Engineer: The target is a histidine-containing phosphotransfer (HPt) domain-containing protein from Chitinophagaceae, possibly just one domain of it. The design is a 74-residue minibinder.

Target sequence: MAGTNNYDLSLLEQLDDKSALLDVLDLFLKDTPEQVRQLALSTRAGEWESVSELAHKLKGSLSMLQAKSLVNQLASIEKTAKSAEDKTPIAGWVVEVEATFEVFRAELTKEVNMIRKEIG

Starting binder: SERIIRALKRLIEIAREYFKENDVDDDDDADVEFMAKIFEILLKHALRSGDEGSIDKVEKLARKMLDKLIEFRR

Computed backbone of the complex, before any changes:
Amino acid sequence: MAGTNNYDLSLLEQLDDKSALLDVLDLFLKDTPEQVRQLALSTRAGEWESVSELAHKLKGSLSMLQAKSLVNQLASIEKTAKSAEDKTPIAGWVVEVEATFEVFRAELTKEVNMIRKEIG
Amino acid sequence: SERIIRALKRLIEIAREYFKENDVDDDDDADVEFMAKIFEILLKHALRSGDEGSIDKVEKLARKMLDKLIEFRR
Repeated sequence: MAGTNNYDLSLLEQLDDKSALLDVLDLFLKDTPEQVRQLALSTRAGEWESVSELAHKLKGSLSMLQAKSLVNQLASIEKTAKSAEDKTPIAGWVVEVEATFEVFRAELTKEVNMIRKEIG
Repeated sequence: SERIIRALKRLIEIAREYFKENDVDDDDDADVEFMAKIFEILLKHALRSGDEGSIDKVEKLARKMLDKLIEFRR
């Protein structure tokens, strides 16, 4: 099976409980879209402390799904929002995160639906 | 239930100790908050199954999740 480069479920699949796996994945799909939306809103508002906090939170949660591309992008956003004098790169990076996240969301939703059909 | 609360507190303490031992400069509250939501889901399923050692299995998985979290911070 061709793997996706937006996430990897191998860690969570060790649960040997598909129902538990689905509940965990549903948590990701429920919580992360609003966090990404708030990240974009805070960036447009120039609320850099909020940007750093949201990027940090998303980075931590998406690390559990081994979403390397998103985690790397979020790490750059977090560091710049926290430490850099020049914040102007953040807006473009957030646009990139939004695009990558939508692909991740679509792929993960498809995976969740496939697992749900397997259970029955 | 009381068993879930006790097990959850233990897992949260393990996570906080893990961050300190690995010298991760991090917002511990944010990382622990999300991990606690995952831990609660896992514990509820383990207790529902009635399987002996199910809580131990959750703890082992939690340690692997923490290892991965630290790996991605480097």

Where does the binder sit?

Analyst: Its second and third helices and a loop lie against a mostly helical surface, where target residues such as Leu11, Leu15, Val24, Phe28 and Met64 form a hydrophobic patch with a polar rim. All structures and binding effects discussed here are predicted by computation, not measured in a laboratory. Each variant is compared with the parent sequence, meaning the best design so far.

Engineer: What happens with Phe34 to Tyr, Lys37 to Tyr, Ile38 to Leu and Phe72 to His?

Analyst: This variant is predicted to bind far worse. In the parent sequence, the three helix 2 residues cover the target's Val24, Leu27 and Phe28 and form a salt bridge to its Asp31, while Phe72 on helix 3 reaches its Val71. The variant cannot be placed reliably, so the damage cannot be traced to one mutation.

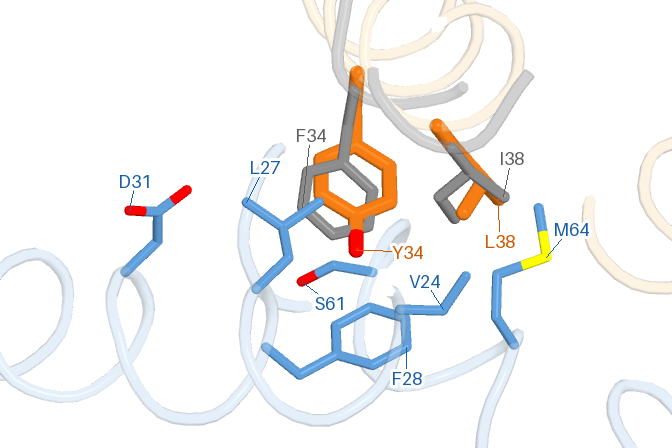
Phe34 to Tyr and Ile38 to Leu near target Leu27 and Phe28, with old side chains gray, new ones orange and target residues blue. In every panel, a dashed line is a polar contact in that particular model; only those that persist from model to model count as bonds in the text.

Engineer: And Asp31 to His with Met65 to Leu?

Analyst: The pair is predicted to bind better, and both enter the parent sequence. On helix 2, the binder's Asp31 only grazes target His56 and Gly60, whereas histidine rests against both and hydrogen-bonds to the His56 backbone. On helix 3, Leu65 keeps methionine's hydrophobic contacts with target Leu11, Leu12 and Met64. Either mutation could contribute.

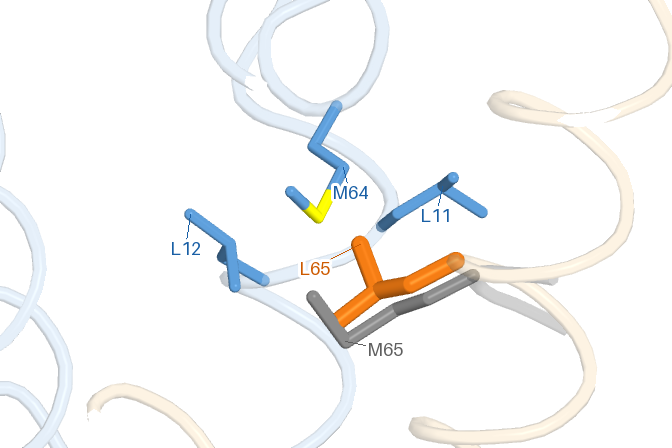
Met65 to Leu beside target Leu11, Leu12 and Met64.

Engineer: What about Phe34 to Ser and Arg73 to Asn?

Analyst: This variant is predicted to bind more tightly, so both are kept. Ser34 gives up the ring's contacts with target Leu27, Phe28 and Met64 but hydrogen-bonds to target Ser61. Near the end of helix 3, where arginine has no lasting partner, Asn73 meets target Lys59 and hydrogen-bonds to target Ser63. Short polar side chains may suit these two hydroxyls.

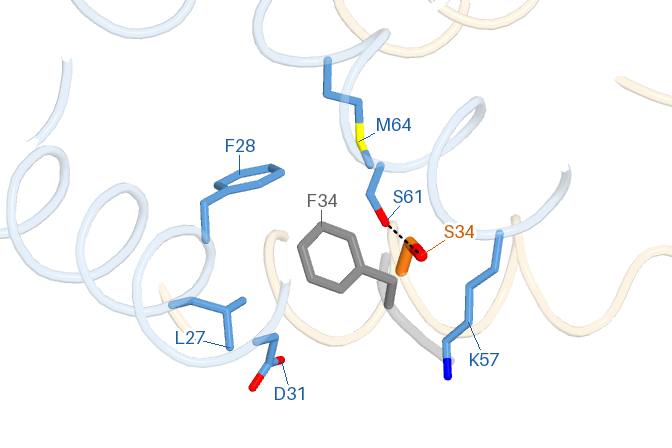
Phe34 to Ser with target Leu27, Phe28, Ser61 and Met64.

Engineer: How do Ile38 to Arg, Val58 to Ile, Leu65 to Lys and Lys68 to Ser fare?

Analyst: The result is predicted to bind far more weakly, with no dependable placement on the target. Ile38 normally sits against target Val24, Phe28 and Met64, and Leu65 against target Leu11 and Leu12. Burying charges there is a likely cost, since they would lose water without gaining a partner.

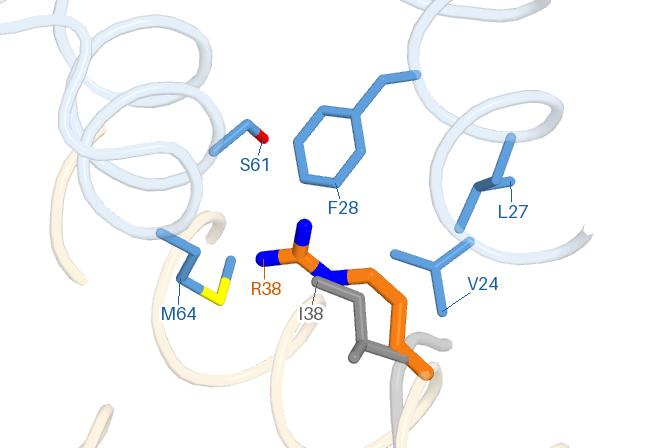
Ile38 to Arg, overlaid on the earlier design's pose, near target Val24, Phe28 and Met64.

Engineer: What does Ala30 to Ser do alone?

Analyst: With it the design is predicted to bind better, and Ser30 is carried forward. Both side chains touch target Lys57 from helix 2, so the benefit may be indirect. In the adjoining binder loop, Asp25 gains a backbone hydrogen bond to target His56 and a salt bridge to target Lys82, while the binder's Asp28 lets go of that histidine.

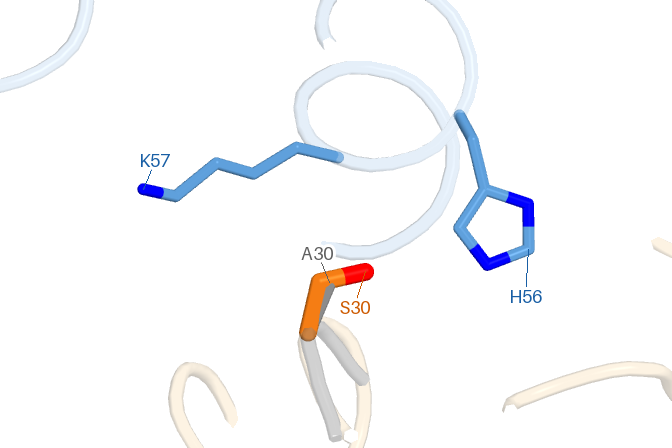
Ala30 to Ser beside target His56 and Lys57.

Engineer: And Asp25 to Arg in that loop?

Analyst: It is predicted to bind about as well, so Asp25 stays. Arginine loses the bond to target His56 and trades the salt bridge with target Lys82 for one with target Glu78, while lying near the lysine's like charge. With both charges on this part of the target, gains and losses may cancel.

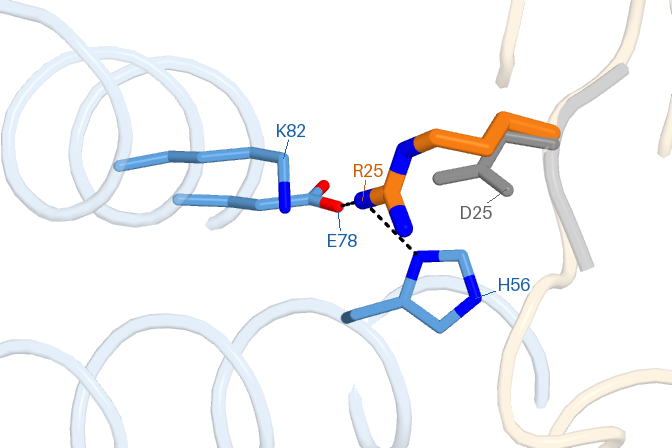
Asp25 to Arg among target His56, Glu78 and Lys82.

Engineer: What comes of Asp25 to Asn, Ile38 to Thr, Lys68 to Ser and Leu69 to Val?

Analyst: Predicted binding is essentially unchanged, and none is adopted. Asn25 keeps the backbone bond but not the salt bridge, and Thr38 retains target Val24 and Met64 but loses Phe28. On helix 3, Ser68 exchanges contacts with target Leu11 and Gln66 for a hydrogen bond to the target's Ser63 backbone, while Val69 still touches that serine. The new bond might offset the lost contacts.

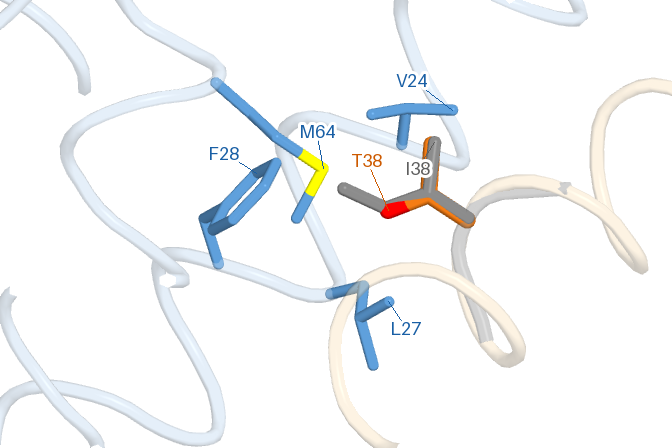
Ile38 to Thr facing target Val24, Phe28 and Met64.

Engineer: Take Ile38 to Trp, Ile41 to Phe, His45 to Met and Lys68 to Ser.

Analyst: That variant is predicted to bind much worse, and its position is too uncertain to read contacts from. Large rings may not fit where the two isoleucines meet target Val24 and its neighbours. Methionine also cannot reproduce the hydrogen bond from His45, further along helix 2, to target Asp23.

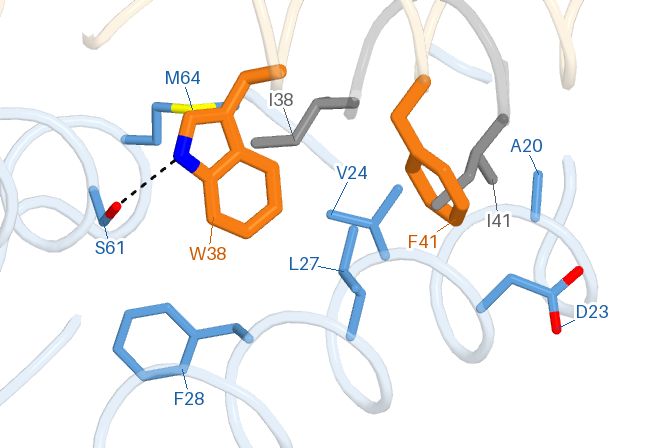
Ile38 to Trp and Ile41 to Phe near target Asp23, Val24, Leu27 and Phe28.

Engineer: What about Ile38 to Leu and Ile41 to Leu?

Analyst: This one is predicted to bind more weakly. Leu38 loses target Phe28 and Leu41 loses target Leu27, though both still reach its Val24. Leucine is as large as isoleucine but branches further from the backbone, which suggests that shape matters here as well as hydrophobicity.

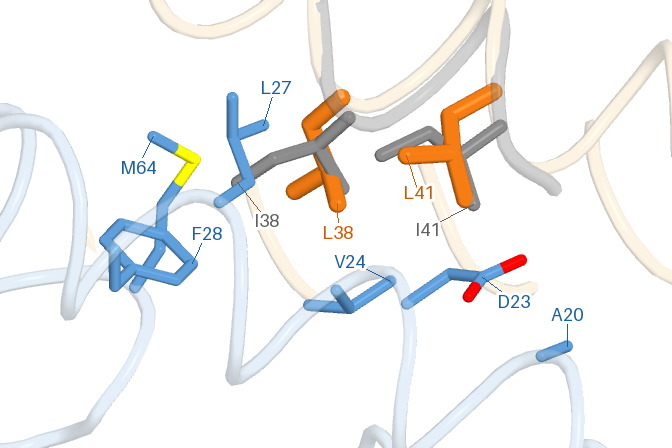
Ile38 to Leu and Ile41 to Leu with target Val24, Leu27 and Phe28.

Engineer: And Met35 to Val with Asn73 to Gln?

Analyst: The variant is predicted to bind similarly, leaving the parent sequence as it is. Val35 on helix 2 still touches target Met64. Gln73 preserves asparagine's contacts and adds a hydrogen bond to target Lys59, but that brings no evident net gain.

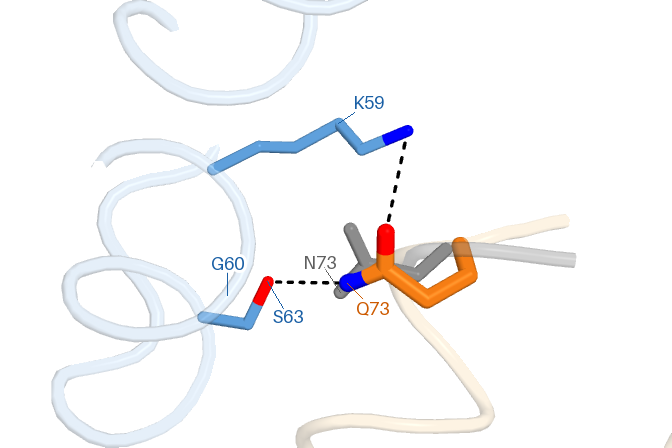
Asn73 to Gln beside target Lys59, Gly60 and Ser63.

Engineer: How about Lys57 to Tyr and Leu69 to Ser, both on the binder's third helix?

Analyst: Together they give a design predicted to bind far worse. Binder position 57 only brushes target Leu15 either way. Leu69, however, lies against target Gly60 and Ser63, and serine holds no lasting contact in its place. Binder Leu61 also loses target Leu12. Lost packing at 69 is the likelier cause, though it is not isolated.

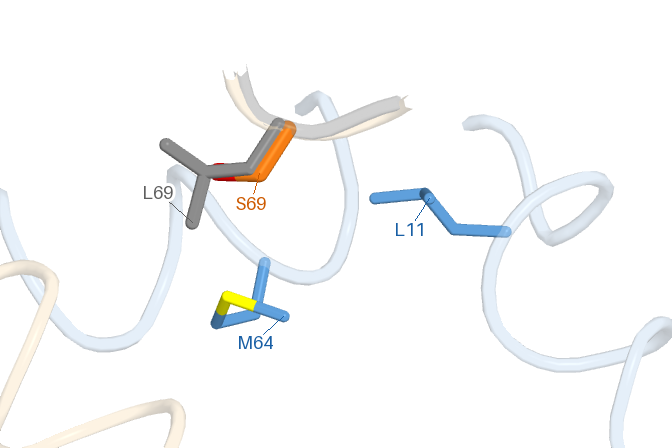
Leu69 to Ser near target Leu11 and Met64, with the old binder overlaid on the new pose.

Engineer: What follows from Lys57 to Ile and Phe72 to Thr?

Analyst: This pair is predicted to bind worse. Ile57 remains marginal to the interface. Phe72 spans the target's Ser63, Gln66, Lys68 and Val71, whereas threonine reaches only Ser63, and its hydrogen bond there seems a poor substitute for broader coverage. Again, binder Leu61 loses target Leu12.

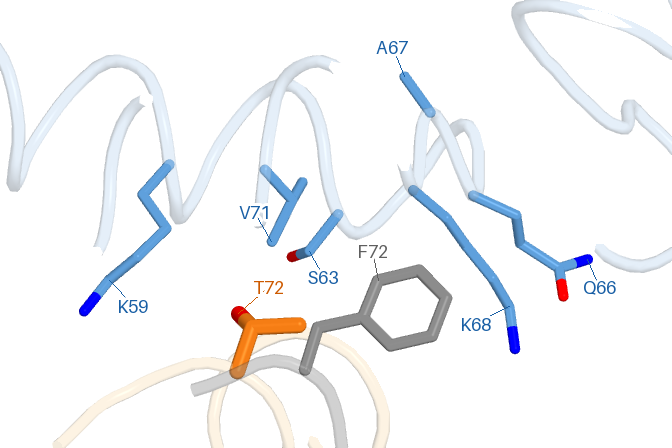
Phe72 to Thr with target Ser63, Gln66, Lys68 and Val71.

Engineer: Consider Tyr18 to Lys, Met35 to Leu, Ile38 to Val and Leu69 to Ile.

Analyst: This variant is predicted to bind more tightly and becomes the parent sequence. Lys18 on helix 1, like the tyrosine, has no stable target partner. Leu35 keeps target Met64, and the smaller Val38 still reaches target Val24, Phe28 and Met64. Ile69 shifts from target Gly60 and Ser63 onto that same methionine. A closer fit around it is plausible, but no single mutation can take the credit.

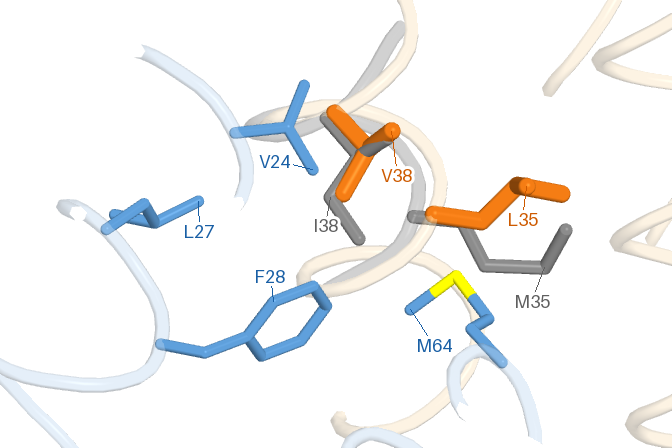
Ile38 to Val and Met35 to Leu near target Val24, Phe28 and Met64.

Engineer: What do His45 to Leu and Lys68 to His do?

Analyst: With them the binder is predicted to bind much more weakly. Leu45 keeps target Ala20 but loses the contact with its Ser19 and the hydrogen bond to its Asp23. His68 retains lysine's partners, target Leu11 and Gln66, so the missing polar interaction at 45 is the more likely explanation.

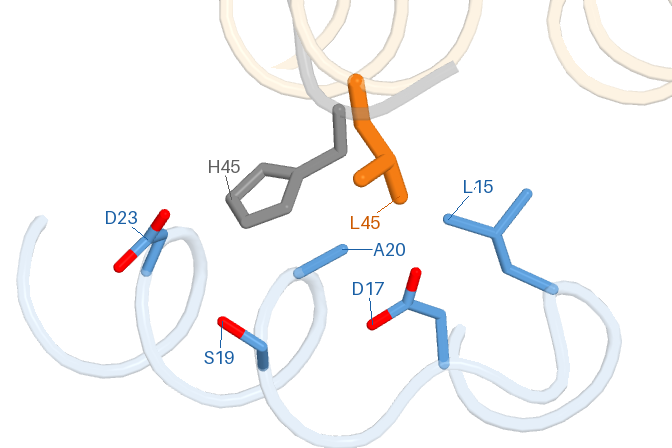
His45 to Leu beside target Ser19, Ala20 and Asp23.

Engineer: And Ser34 to Asp with Leu35 to Tyr?

Analyst: That combination is predicted to bind worse. Asp34 gains a salt bridge to target Lys57 but drops the hydrogen bond to target Ser61, and binder Asp26 loses its bond to target His56. Tyr35 still touches target Met64. The lost bonds or the ring's bulk may outweigh the new charge pair.

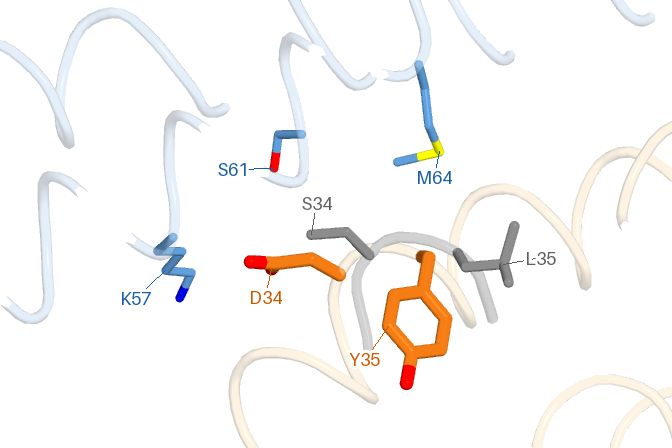
Ser34 to Asp and Leu35 to Tyr with target Lys57, Ser61 and Met64.

Engineer: What about Ser30 to Lys, His31 to Tyr, Ile41 to Tyr and Leu61 to Trp?

Analyst: It is predicted to bind far worse. Lys30 loses serine's hydrogen bond to target His56, and Tyr41 loses target Val24. Tyr31 keeps histidine's contacts, while Trp61 on helix 3 adds a bond to the target's Leu11 backbone. Binder Asp25 and Ser34 also lose hydrogen bonds, so the combined bulk may disturb how the binder sits.

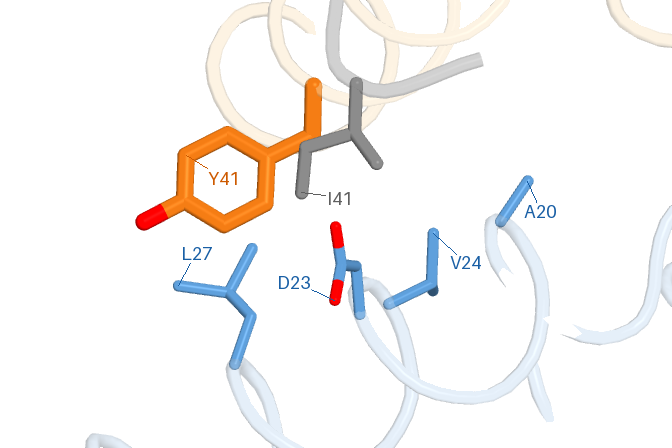
Ile41 to Tyr near target Ala20, Asp23, Val24 and Leu27.

Engineer: How do Leu61 to Val and Lys68 to Ala compare?

Analyst: The variant is predicted to bind about equally well and is not kept. Val61 leaves target Leu11 and Leu12 but touches its Gln14 and Leu15, and Ala68 hardly reaches the target. The binder's Lys57 gains contact with target Leu15, which may compensate.

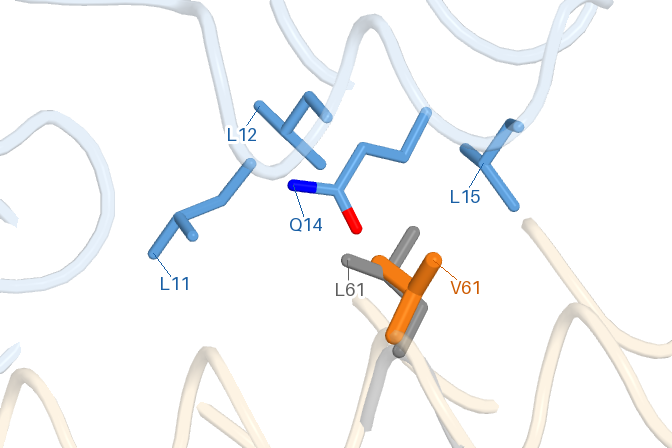
Leu61 to Val with target Leu11, Leu12, Gln14 and Leu15.

Engineer: And Phe72 to Leu by itself?

Analyst: Predicted binding stays about level, so Phe72 remains. Leucine holds the target's Ser63 and Lys68 while losing its Gln66 and Val71. An aromatic ring therefore seems unnecessary if a sizeable hydrophobic side chain takes its place.

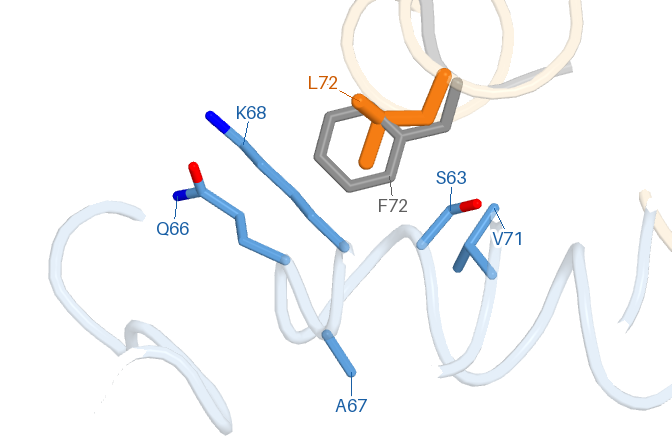
Phe72 to Leu beside target Ser63, Gln66, Lys68 and Val71.

Engineer: What if Lys60 to Glu accompanies Phe72 to Leu?

Analyst: This too is predicted to bind much like the parent sequence, which stands. Binder position 60 on helix 3 has no persistent target contact with either charge, and Leu72 behaves as before. Binder Asn73 loses a hydrogen bond to target Lys59 without apparent cost.

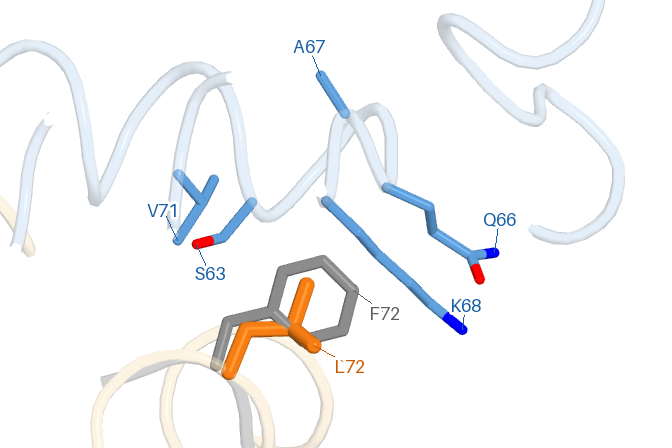
Phe72 to Leu in this variant, with target Ser63, Gln66, Lys68 and Val71.

Engineer: Which design is best overall?

Analyst: The one carrying Tyr18 to Lys, Ala30 to Ser, Asp31 to His, Phe34 to Ser, Met35 to Leu, Ile38 to Val, Met65 to Leu, Leu69 to Ile and Arg73 to Asn. It is predicted to bind far better than the start, with a confidently modelled interface.

Final binder: SERIIRALKRLIEIAREKFKENDVDDDDDSHVESLAKVFEILLKHALRSGDEGSIDKVEKLARKLLDKIIEFNR

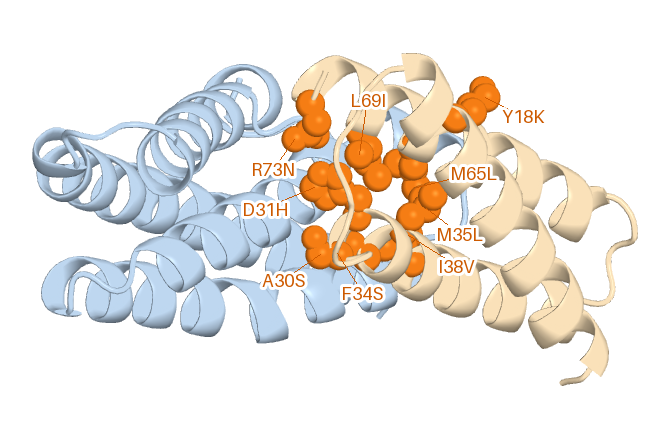
The final complex, with the target pale blue, the binder pale orange and side chains that differ from the start as orange spheres.

Engineer: So what does this target want from a binder?

Analyst: The predictions favor a core of medium-sized aliphatic side chains: binder positions 35, 38, 65 and 69 around target Met64, 41 and 42 at target Val24, and 61 by target Leu15. Branching close to the backbone appears to suit 38 and 41, while 72 takes phenylalanine or leucine.

Around that core, they favor compact polar residues: binder His45 for target Asp23, Ser34 for target Ser61, Asn73 or glutamine for target Ser63, and Ser30 and His31 beside target His56. Binder positions 25, 60 and 68 appear to allow some variation.

They disfavor charges or large rings in the core, leucine at both 38 and 41, small polar residues at 69 and 72, and losing the hydrogen bond at 45. Those warnings come from mutations made in combination, so each remains an inference about the individual position.